Mutating a minibinder against a Burkholderiaceae thioesterase domain

The target was a thioesterase domain-containing protein from Burkholderiaceae.

Target sequence: MKLNPFIDLLGARVEVWRDGYAEIVLPVTPSLQNSGGILHGGVTAALLDSVCGLAGLFNREAGKQRVGSTLSLTLSYLEKGVGTHIVGKGYVQREGRSVFFANGEAWTDSGVLIATAQGVFSHATFAA

Starting binder: GETPYDKVERNEELFDRLVEITEEVFRAAAGDAEKELARFRSKDREEQVSGFAIVHYWMFLNENSPKASPERKARLREFLERFDATLREAAAL

Predicted starting complex, target first:
Amino acid sequence: MKLNPFIDLLGARVEVWRDGYAEIVLPVTPSLQNSGGILHGGVTAALLDSVCGLAGLFNREAGKQRVGSTLSLTLSYLEKGVGTHIVGKGYVQREGRSVFFANGEAWTDSGVLIATAQGVFSHATFAA
Amino acid sequence: GETPYDKVERNEELFDRLVEITEEVFRAAAGDAEKELARFRSKDREEQVSGFAIVHYWMFLNENSPKASPERKARLREFLERFDATLREAAAL
């Protein structure tokens, strides 16, 4: 299932989606690594953008759907992305009327935190 | 607050209906239906509820895509109507 054409091209899958929280798993393939075998930072950024946005878009009401866009995203790269999978975890920190604030964490399959993100996202609710 | 999905998770009849619809969607629209079905069936109940939300959003995006054919939009609308009817039943509990 394609939820986001960009991260779906990278091979990512949404694994958890609950109110205010999401997890996206990204298998690390050679095409996502630099020549040193380290995950490209732009891939980690795309993962964190997607999981933070998704966390705040969970449908809370029958017959309705939320949509949104990224307004800003700040990342801190903490460790080299080395592993077989990267798990992005996103959670809503605060929700306003037209925006929400979400934080994200990217973890390797061995439990290393490789990056964090803080983002601001627009949202609107439509009839589904 | 409690979402309609939380109520579905506690109600076997409604849960089973969303499973049926979700699996029909995978068969009708997934690129690799067998892989998606196997993966979904291997998940526990809580993970399958996440799957319901994911599939619902996928149907919404594709039904509203300017690139979707009229036939595809009509099929997705039929799935969405059944899905949303089940969520409305849950919300009424």
């Amino acid at each position: 299932m394609k939820l986001n054409p960009f991260i779906d091209l990278l091979g990512a899958r949404v694994e958890v989606w609950r109110d205010g929280y999401a997890e996206i798993v990204l298998p690390v393939t050679p095409s996502l690594q630099n020549s040193g075998g380290i995950l490209h930072g732009g891939v980690t950024a795309a993962l964190l953008d997607s999981v933070c946005g998704l966390a705040g878009l969970f449908n809370r009401e029958a017959g309705k759907q939320r949509v949104g866009s990224t307004l800003s995203l700040t990342l801190s790269y903490l460790e080299k992305g080395v592993g077989t999978h990267i798990v992005g975890k996103g959670y809503v920190q605060r929700e306003g009327r037209s925006v929400f604030f979400a934080n994200g964490e990217a973890w390797t399959d061995s439990g290393v935190l490789i990056a964090t993100a803080q983002g601001v996202f627009s949202h609107a609710t439509f009839a589904a | 607050g409690e979402t309609p999905y939380d109520k579905v998770e506690r109600n076997e009849e409604l849960f089973d209906r969303l499973v049926e619809i979700t699996e029909e969607v995978f068969r009708a629209a997934a690129g690799d239906a067998e892989k998606e079905l196997a993966r979904f069936r291997s998940k526990d109940r809580e993970e399958q509820v996440s799957g319901f939300a994911i599939v619902h959003y996928w149907m919404f995006l594709n039904e509203n895509s300017p690139k979707a054919s009229p036939e595809r939009k009509a099929r997705l609308r039929e799935f969405l109507e059944r899905f949303d009817a089940t969520l409305r039943e849950a919300a009424a509990l």

Every structure and outcome here was computed, and none was measured.

1. K43L replaced a binder loop lysine that formed a salt bridge with the target's Glu15. The variant looked like a far worse binder than the starting design in the prediction, and no reliable complex emerged. Leucine cannot pair with a carboxylate, so losing the bridge was the likely cause.

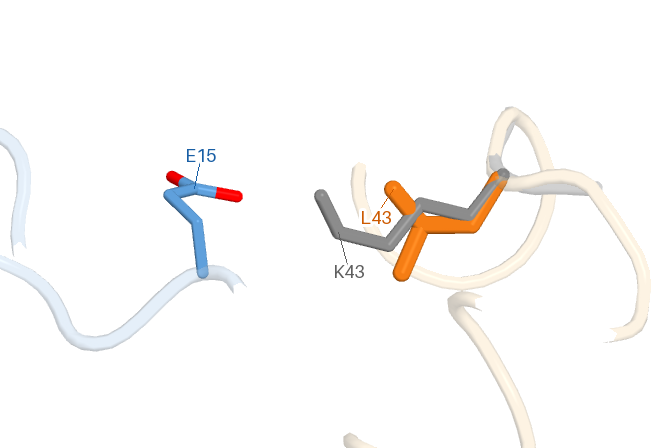
K43L beside the target's Glu15, with the old side chain gray, the new one orange and target residues blue. Here and below, any dashes link polar atoms that lie close in one sampled model; the discussion ignores those that don't recur across predictions.

2. F26W+R39Y+F60H+L87Q changed four contacts with the target: Phe26 lay against its Met1, Arg39 against Arg13 and Glu15, Phe60 against Gln65, Val67 and Ala128, and Leu87 against Ala62. Predicted binding became much looser. With no dependable pose, no single mutation could be blamed.

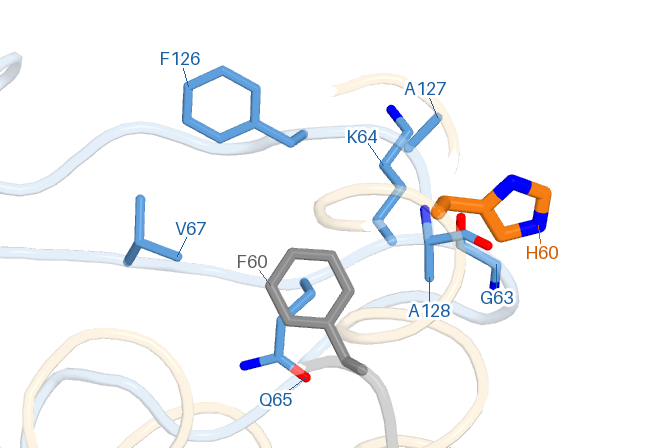
F60H near the target's Gln65, Val67 and Ala128.

3. R39N+S50R+W58I+R88Q again replaced Arg39. Binder Ser50 and Trp58 hydrogen-bonded to the target's backbone at Trp17 and Lys2 respectively, while Arg88 grazed its Ala62 and Gly63. The set was strongly detrimental to modelled binding and left the pose uncertain. Neither asparagine nor isoleucine could reproduce the old salt bridge or hydrogen bond, which may have contributed.

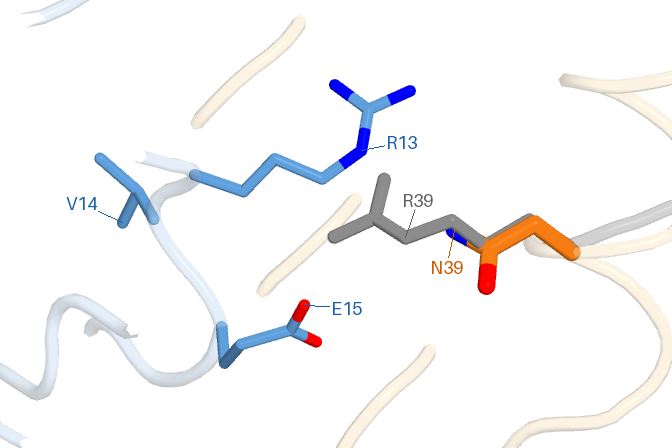
R39N beside the target's Arg13, Val14 and Glu15.

4. D6Y+R39M+I54L altered binder Asp6, which had no stable contact, Arg39, and Ile54, which nestled against the target's Leu3, Val14 and Trp17. The predicted interaction was badly undermined. No trustworthy complex showed which change mattered.

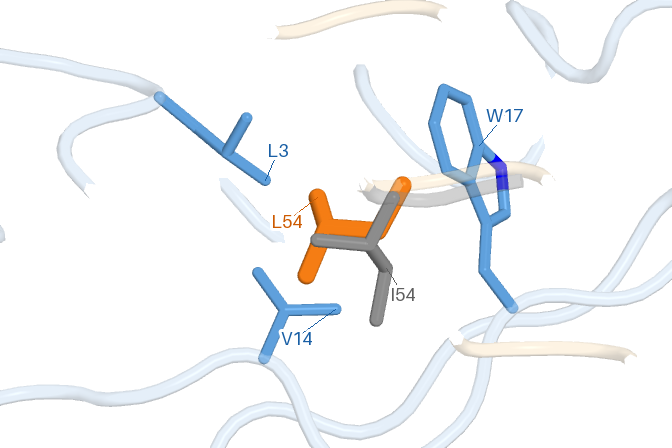
I54L near the target's Leu3, Val14 and Trp17.

5. Y57F+F60Y+L87F changed binder Phe60 and Leu87 along with Tyr57, which rested on the target's Leu3, Trp17, Leu54 and Gln65. The variant was predicted to be a much poorer binder, without a well-defined pose. Both aromatic swaps only added or removed a hydroxyl, but their effects could not be separated from that of L87F.

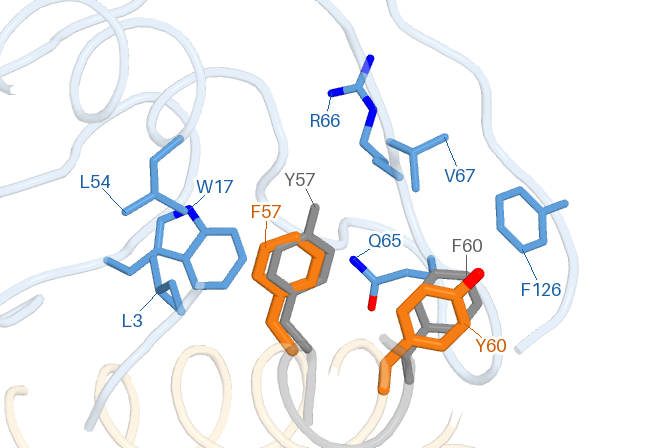
Y57F+F60Y near the target's Trp17, Leu54, Gln65 and Val67.

6. L37I changed a leucine in the binder's third helix that had no lasting target contact. Modelled binding loosened sharply, and the placement became unreliable. Contacts did not explain this, although beta-branched isoleucine might have disturbed the binder's own packing.

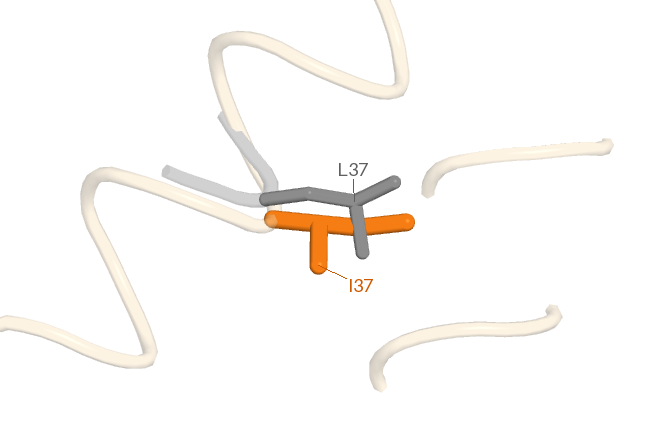
L37I, with no target residue close enough to draw.

7. A29L enlarged a residue in the binder's second helix, also without a stable target contact. For predicted binding it was about neutral, so the starting sequence remained the working design. The leucine found no partner, and elsewhere binder Ser50 stopped leaning on the target's Val16.

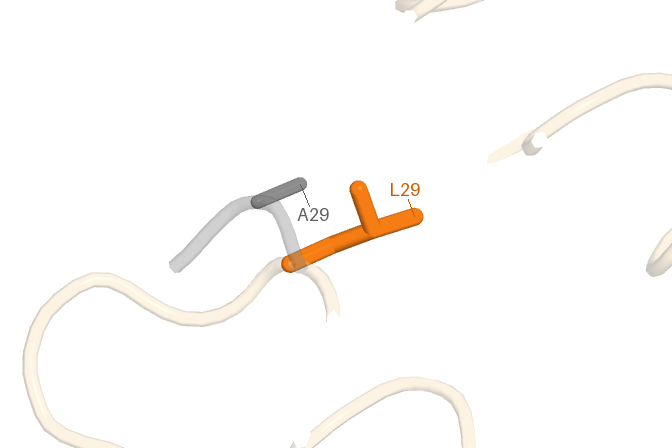
A29L, with no target residue near enough to show.

8. G1S+H56N+A68E changed binder Gly1 and Ala68, neither in steady contact, and His56, which brushed the target's Asn59, Lys64, Gln65 and Ala128. The computed interaction was strengthened, and this became the working design. Asn56 only grazed Gln65, but binder Tyr57 and Asp84 gained hydrogen bonds to the target's backbone at Arg66 and Gly63 respectively. The benefit was probably indirect and could not be assigned to one mutation.

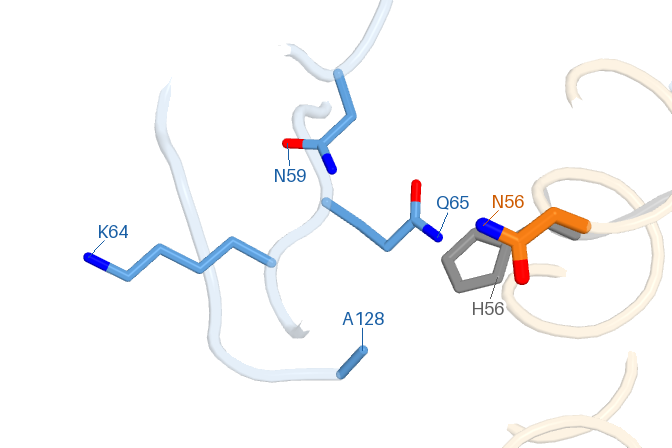
H56N near the target's Asn59, Lys64, Gln65 and Ala128.

9. Y57I replaced the fourth-helix tyrosine that now lay against the target's Trp17 and hydrogen-bonded to its Arg66 backbone. The variant looked far worse than the working design, with no convincing predicted pose. Isoleucine lacks both the ring and the hydroxyl, and either loss could have mattered.

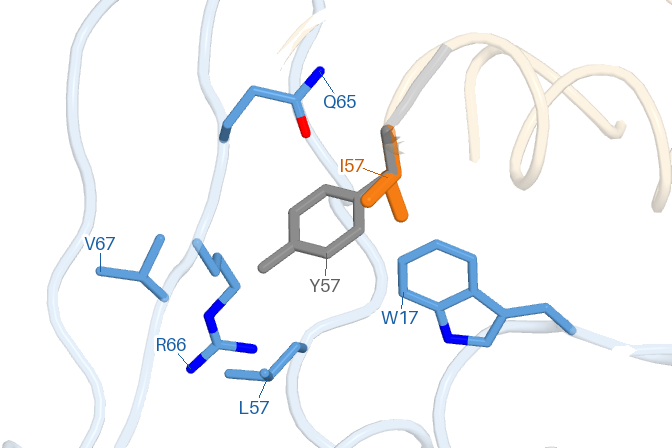
Y57I near the target's Trp17, Leu57 and Arg66.

10. T3E+W58Y+R88T altered binder Thr3, which touched the target's Asp19, Phe58 and Arg60; Trp58, which covered its first three residues; and the peripheral Arg88. The binder was predicted to hold on much more loosely, in no settled position. A glutamate near the target's Asp19 might have been repelled, though this was not tested alone.

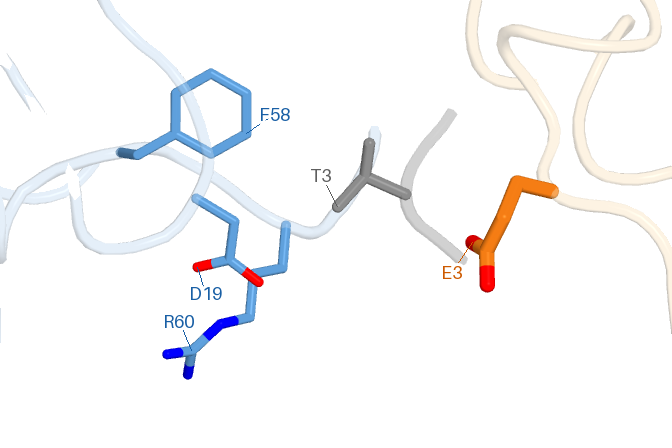
T3E beside the target's Asp19, Phe58 and Arg60.

11. T3Y+Y5N+N56T+L61V changed binder Thr3 and Tyr5, both against the target's Phe58, plus Asn56 at the interface edge and Leu61, which had no regular contact. The combination was highly detrimental in the model and gave no credible complex. Removing Tyr5's ring from Phe58 was one possible cause.

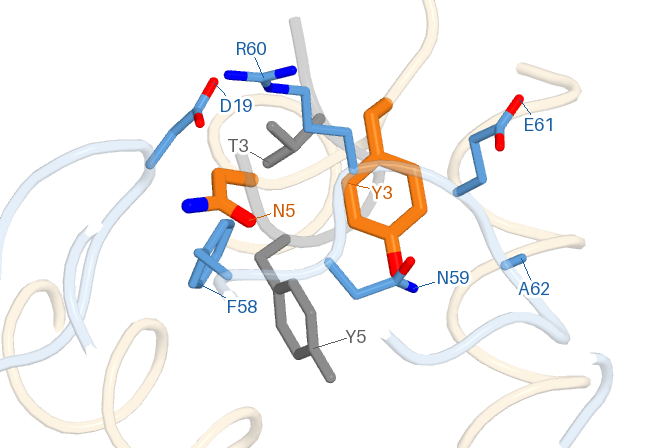
T3Y+Y5N near the target's Asp19, Phe58 and Arg60.

12. I54Y put an aromatic side chain in the binder's fourth helix, where isoleucine had met the target's Leu3, Val14 and Trp17. The predicted interaction was strengthened, and the mutation joined the working design. Tyr54 contacted the target's Asn4, Val14, Trp17 and Leu54 and hydrogen-bonded to Asn4, while binder Asn62 gained a bond to the target's Leu3 backbone. Tyrosine seemed to suit this site by pairing a greasy ring with a polar tip, even though binder Tyr57 and Trp58 lost their hydrogen bonds to the target's backbone.

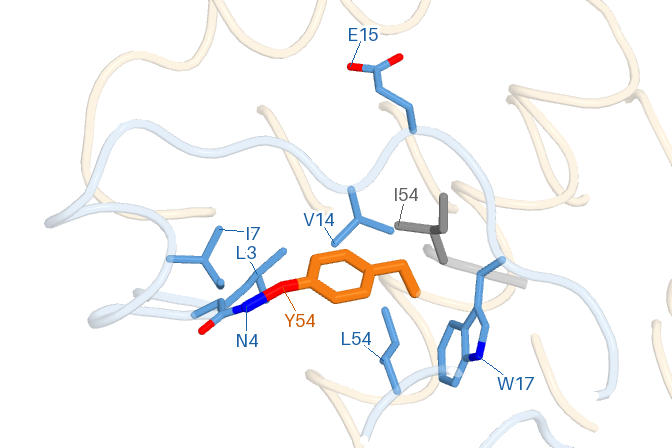
I54Y among the target's Leu3, Asn4, Val14, Trp17 and Leu54.

13. P4E+A29W+W58V+F60V replaced binder Pro4, against the target's Arg60 to Ala62; Ala29, just reaching its Met1; Trp58, on its Leu3 and Asn4; and Phe60. The variant was modelled as a far weaker binder. Glu4 bonded to the target's Ala62 backbone and Trp29 settled on Met1, but Val58 lost Asn4, and Val60 traded Val67 and Ala128 for Phe126. Shrinking two aromatics plausibly cost more than the new contacts repaid.

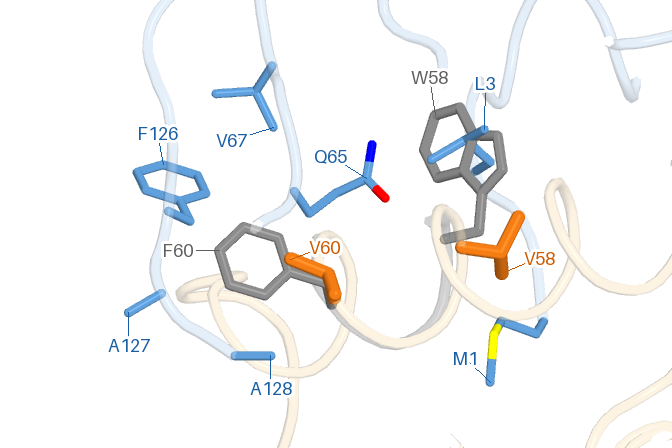
W58V+F60V near the target's Met1, Leu3, Gln65 and Phe126.

14. N56T+F60V+N62L changed binder Asn56 and Phe60 together with Asn62, which hydrogen-bonded to the target's Leu3 backbone. Predicted binding was much looser, and the pose was unresolved. Leucine's side chain cannot form that bond and valine covers less surface than phenylalanine, so either could have contributed.

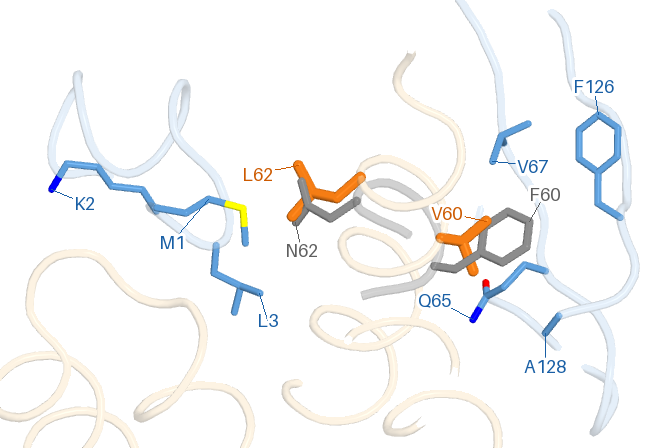
F60V+N62L near the target's Leu3, Gln65 and Val67.

15. Y57L replaced the binder tyrosine resting on the target's Trp17. It was strongly detrimental to computed binding. Leu57 still reached the target's Leu3, Trp17 and Gln65, but binder Tyr54 lost its hold on the target's Asn4. Together with Y57I, this suggested that hydrophobicity alone was not enough, and that tyrosine's shape helped seat the helix.

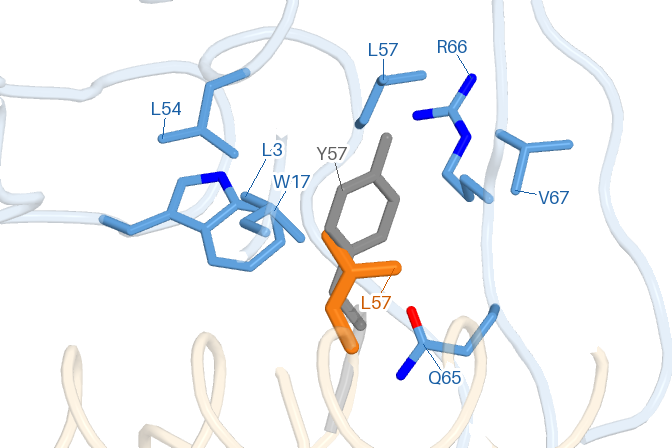
Y57L near the target's Leu3, Trp17 and Gln65.

16. A29E+R39Y+W58F+F60W revisited binder Ala29, Trp58 and Phe60, plus Arg39, which paired with the target's Glu15 but sat near its like-charged Arg13. The predicted interaction was strengthened, and all four mutations entered the working design. Glu29 made a backbone-to-backbone hydrogen bond with the target's Lys2 and touched Leu3. Tyr39 lay against the target's Arg13 and hydrogen-bonded to Glu15, presumably easing repulsion. Phe58 added the target's Ile7, while Trp60 added Phe126 and a bond to the Ala127 backbone. None could be credited alone, and R39Y had also appeared in the much weaker design 2.

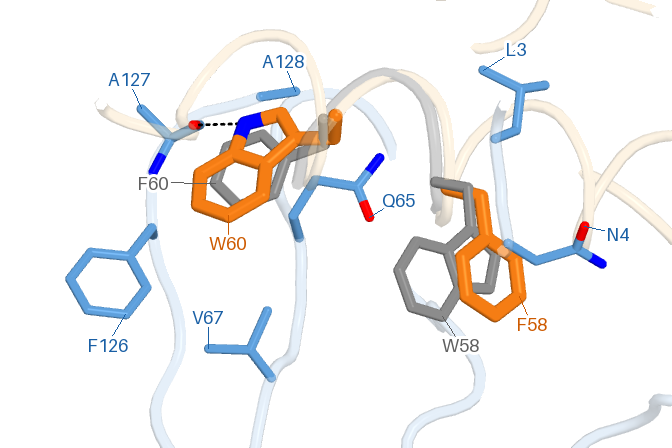
W58F+F60W near the target's Leu3, Asn4, Val67, Phe126 and Ala127.

17. Y39P replaced the third-helix tyrosine lying across the target's Arg13 and Glu15. The variant looked like a far worse binder in the prediction and was not kept. Pro39 made no lasting contact, and binder Glu29 let go of the target's Lys2 and Leu3. Proline probably distorted the helix as well as removing those interactions.

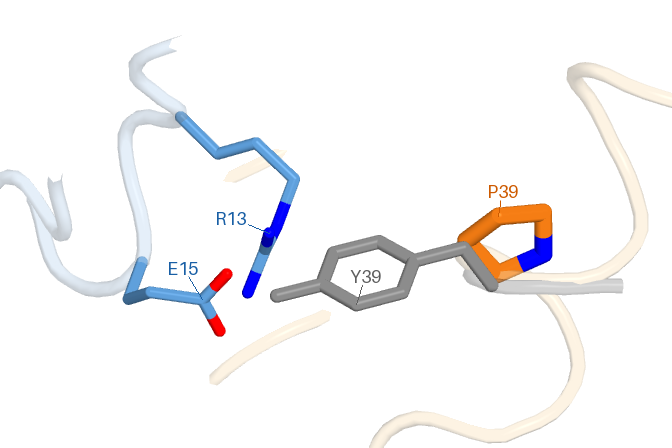
Y39P beside the target's Arg13 and Glu15.

Design 16 was the best overall, carrying G1S+A29E+R39Y+I54Y+H56N+W58F+F60W+A68E. It had a confidently modelled interface and was predicted to bind far better than the start.

Final binder: SETPYDKVERNEELFDRLVEITEEVFRAEAGDAEKELAYFRSKDREEQVSGFAYVNYFMWLNENSPKESPERKARLREFLERFDATLREAAAL

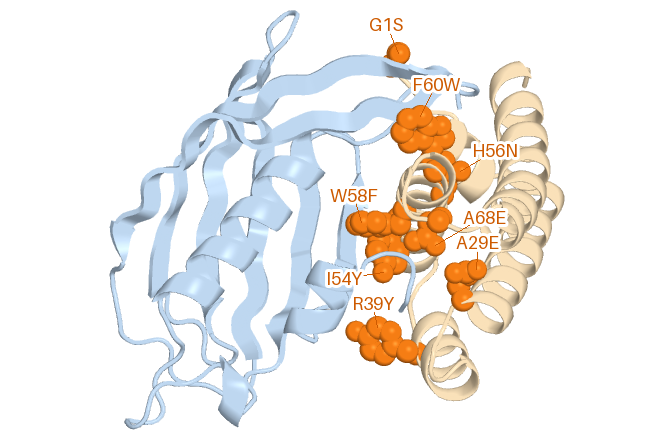
The final complex, with the target pale blue, the binder pale orange and side chains that differ from the start as orange spheres.

The predictions favored an aromatic face on the binder's fourth helix. Tyr54 reached the target's Asn4 and Val14, and Tyr57 rested on its Trp17 and Leu54; both had support from single mutations. Phe58 against the target's Leu3, Asn4 and Ile7, and Trp60 against its Val67 and C-terminus, were supported only in combination.

Around that core, the models favored polar partners for the target's Glu15: a positive charge at binder position 43 and a hydrogen-bonding tyrosine at 39. Binder Ser50, Asn62 and Asp84 bonded to the target's backbone, and Thr3 and Tyr5 covered its Phe58, though none was tested alone. The changes to avoid, by these predictions, were aliphatic replacements for Tyr57, leucine at 43, proline at 39, isoleucine at 37 and, less certainly, small side chains at 58 and 60.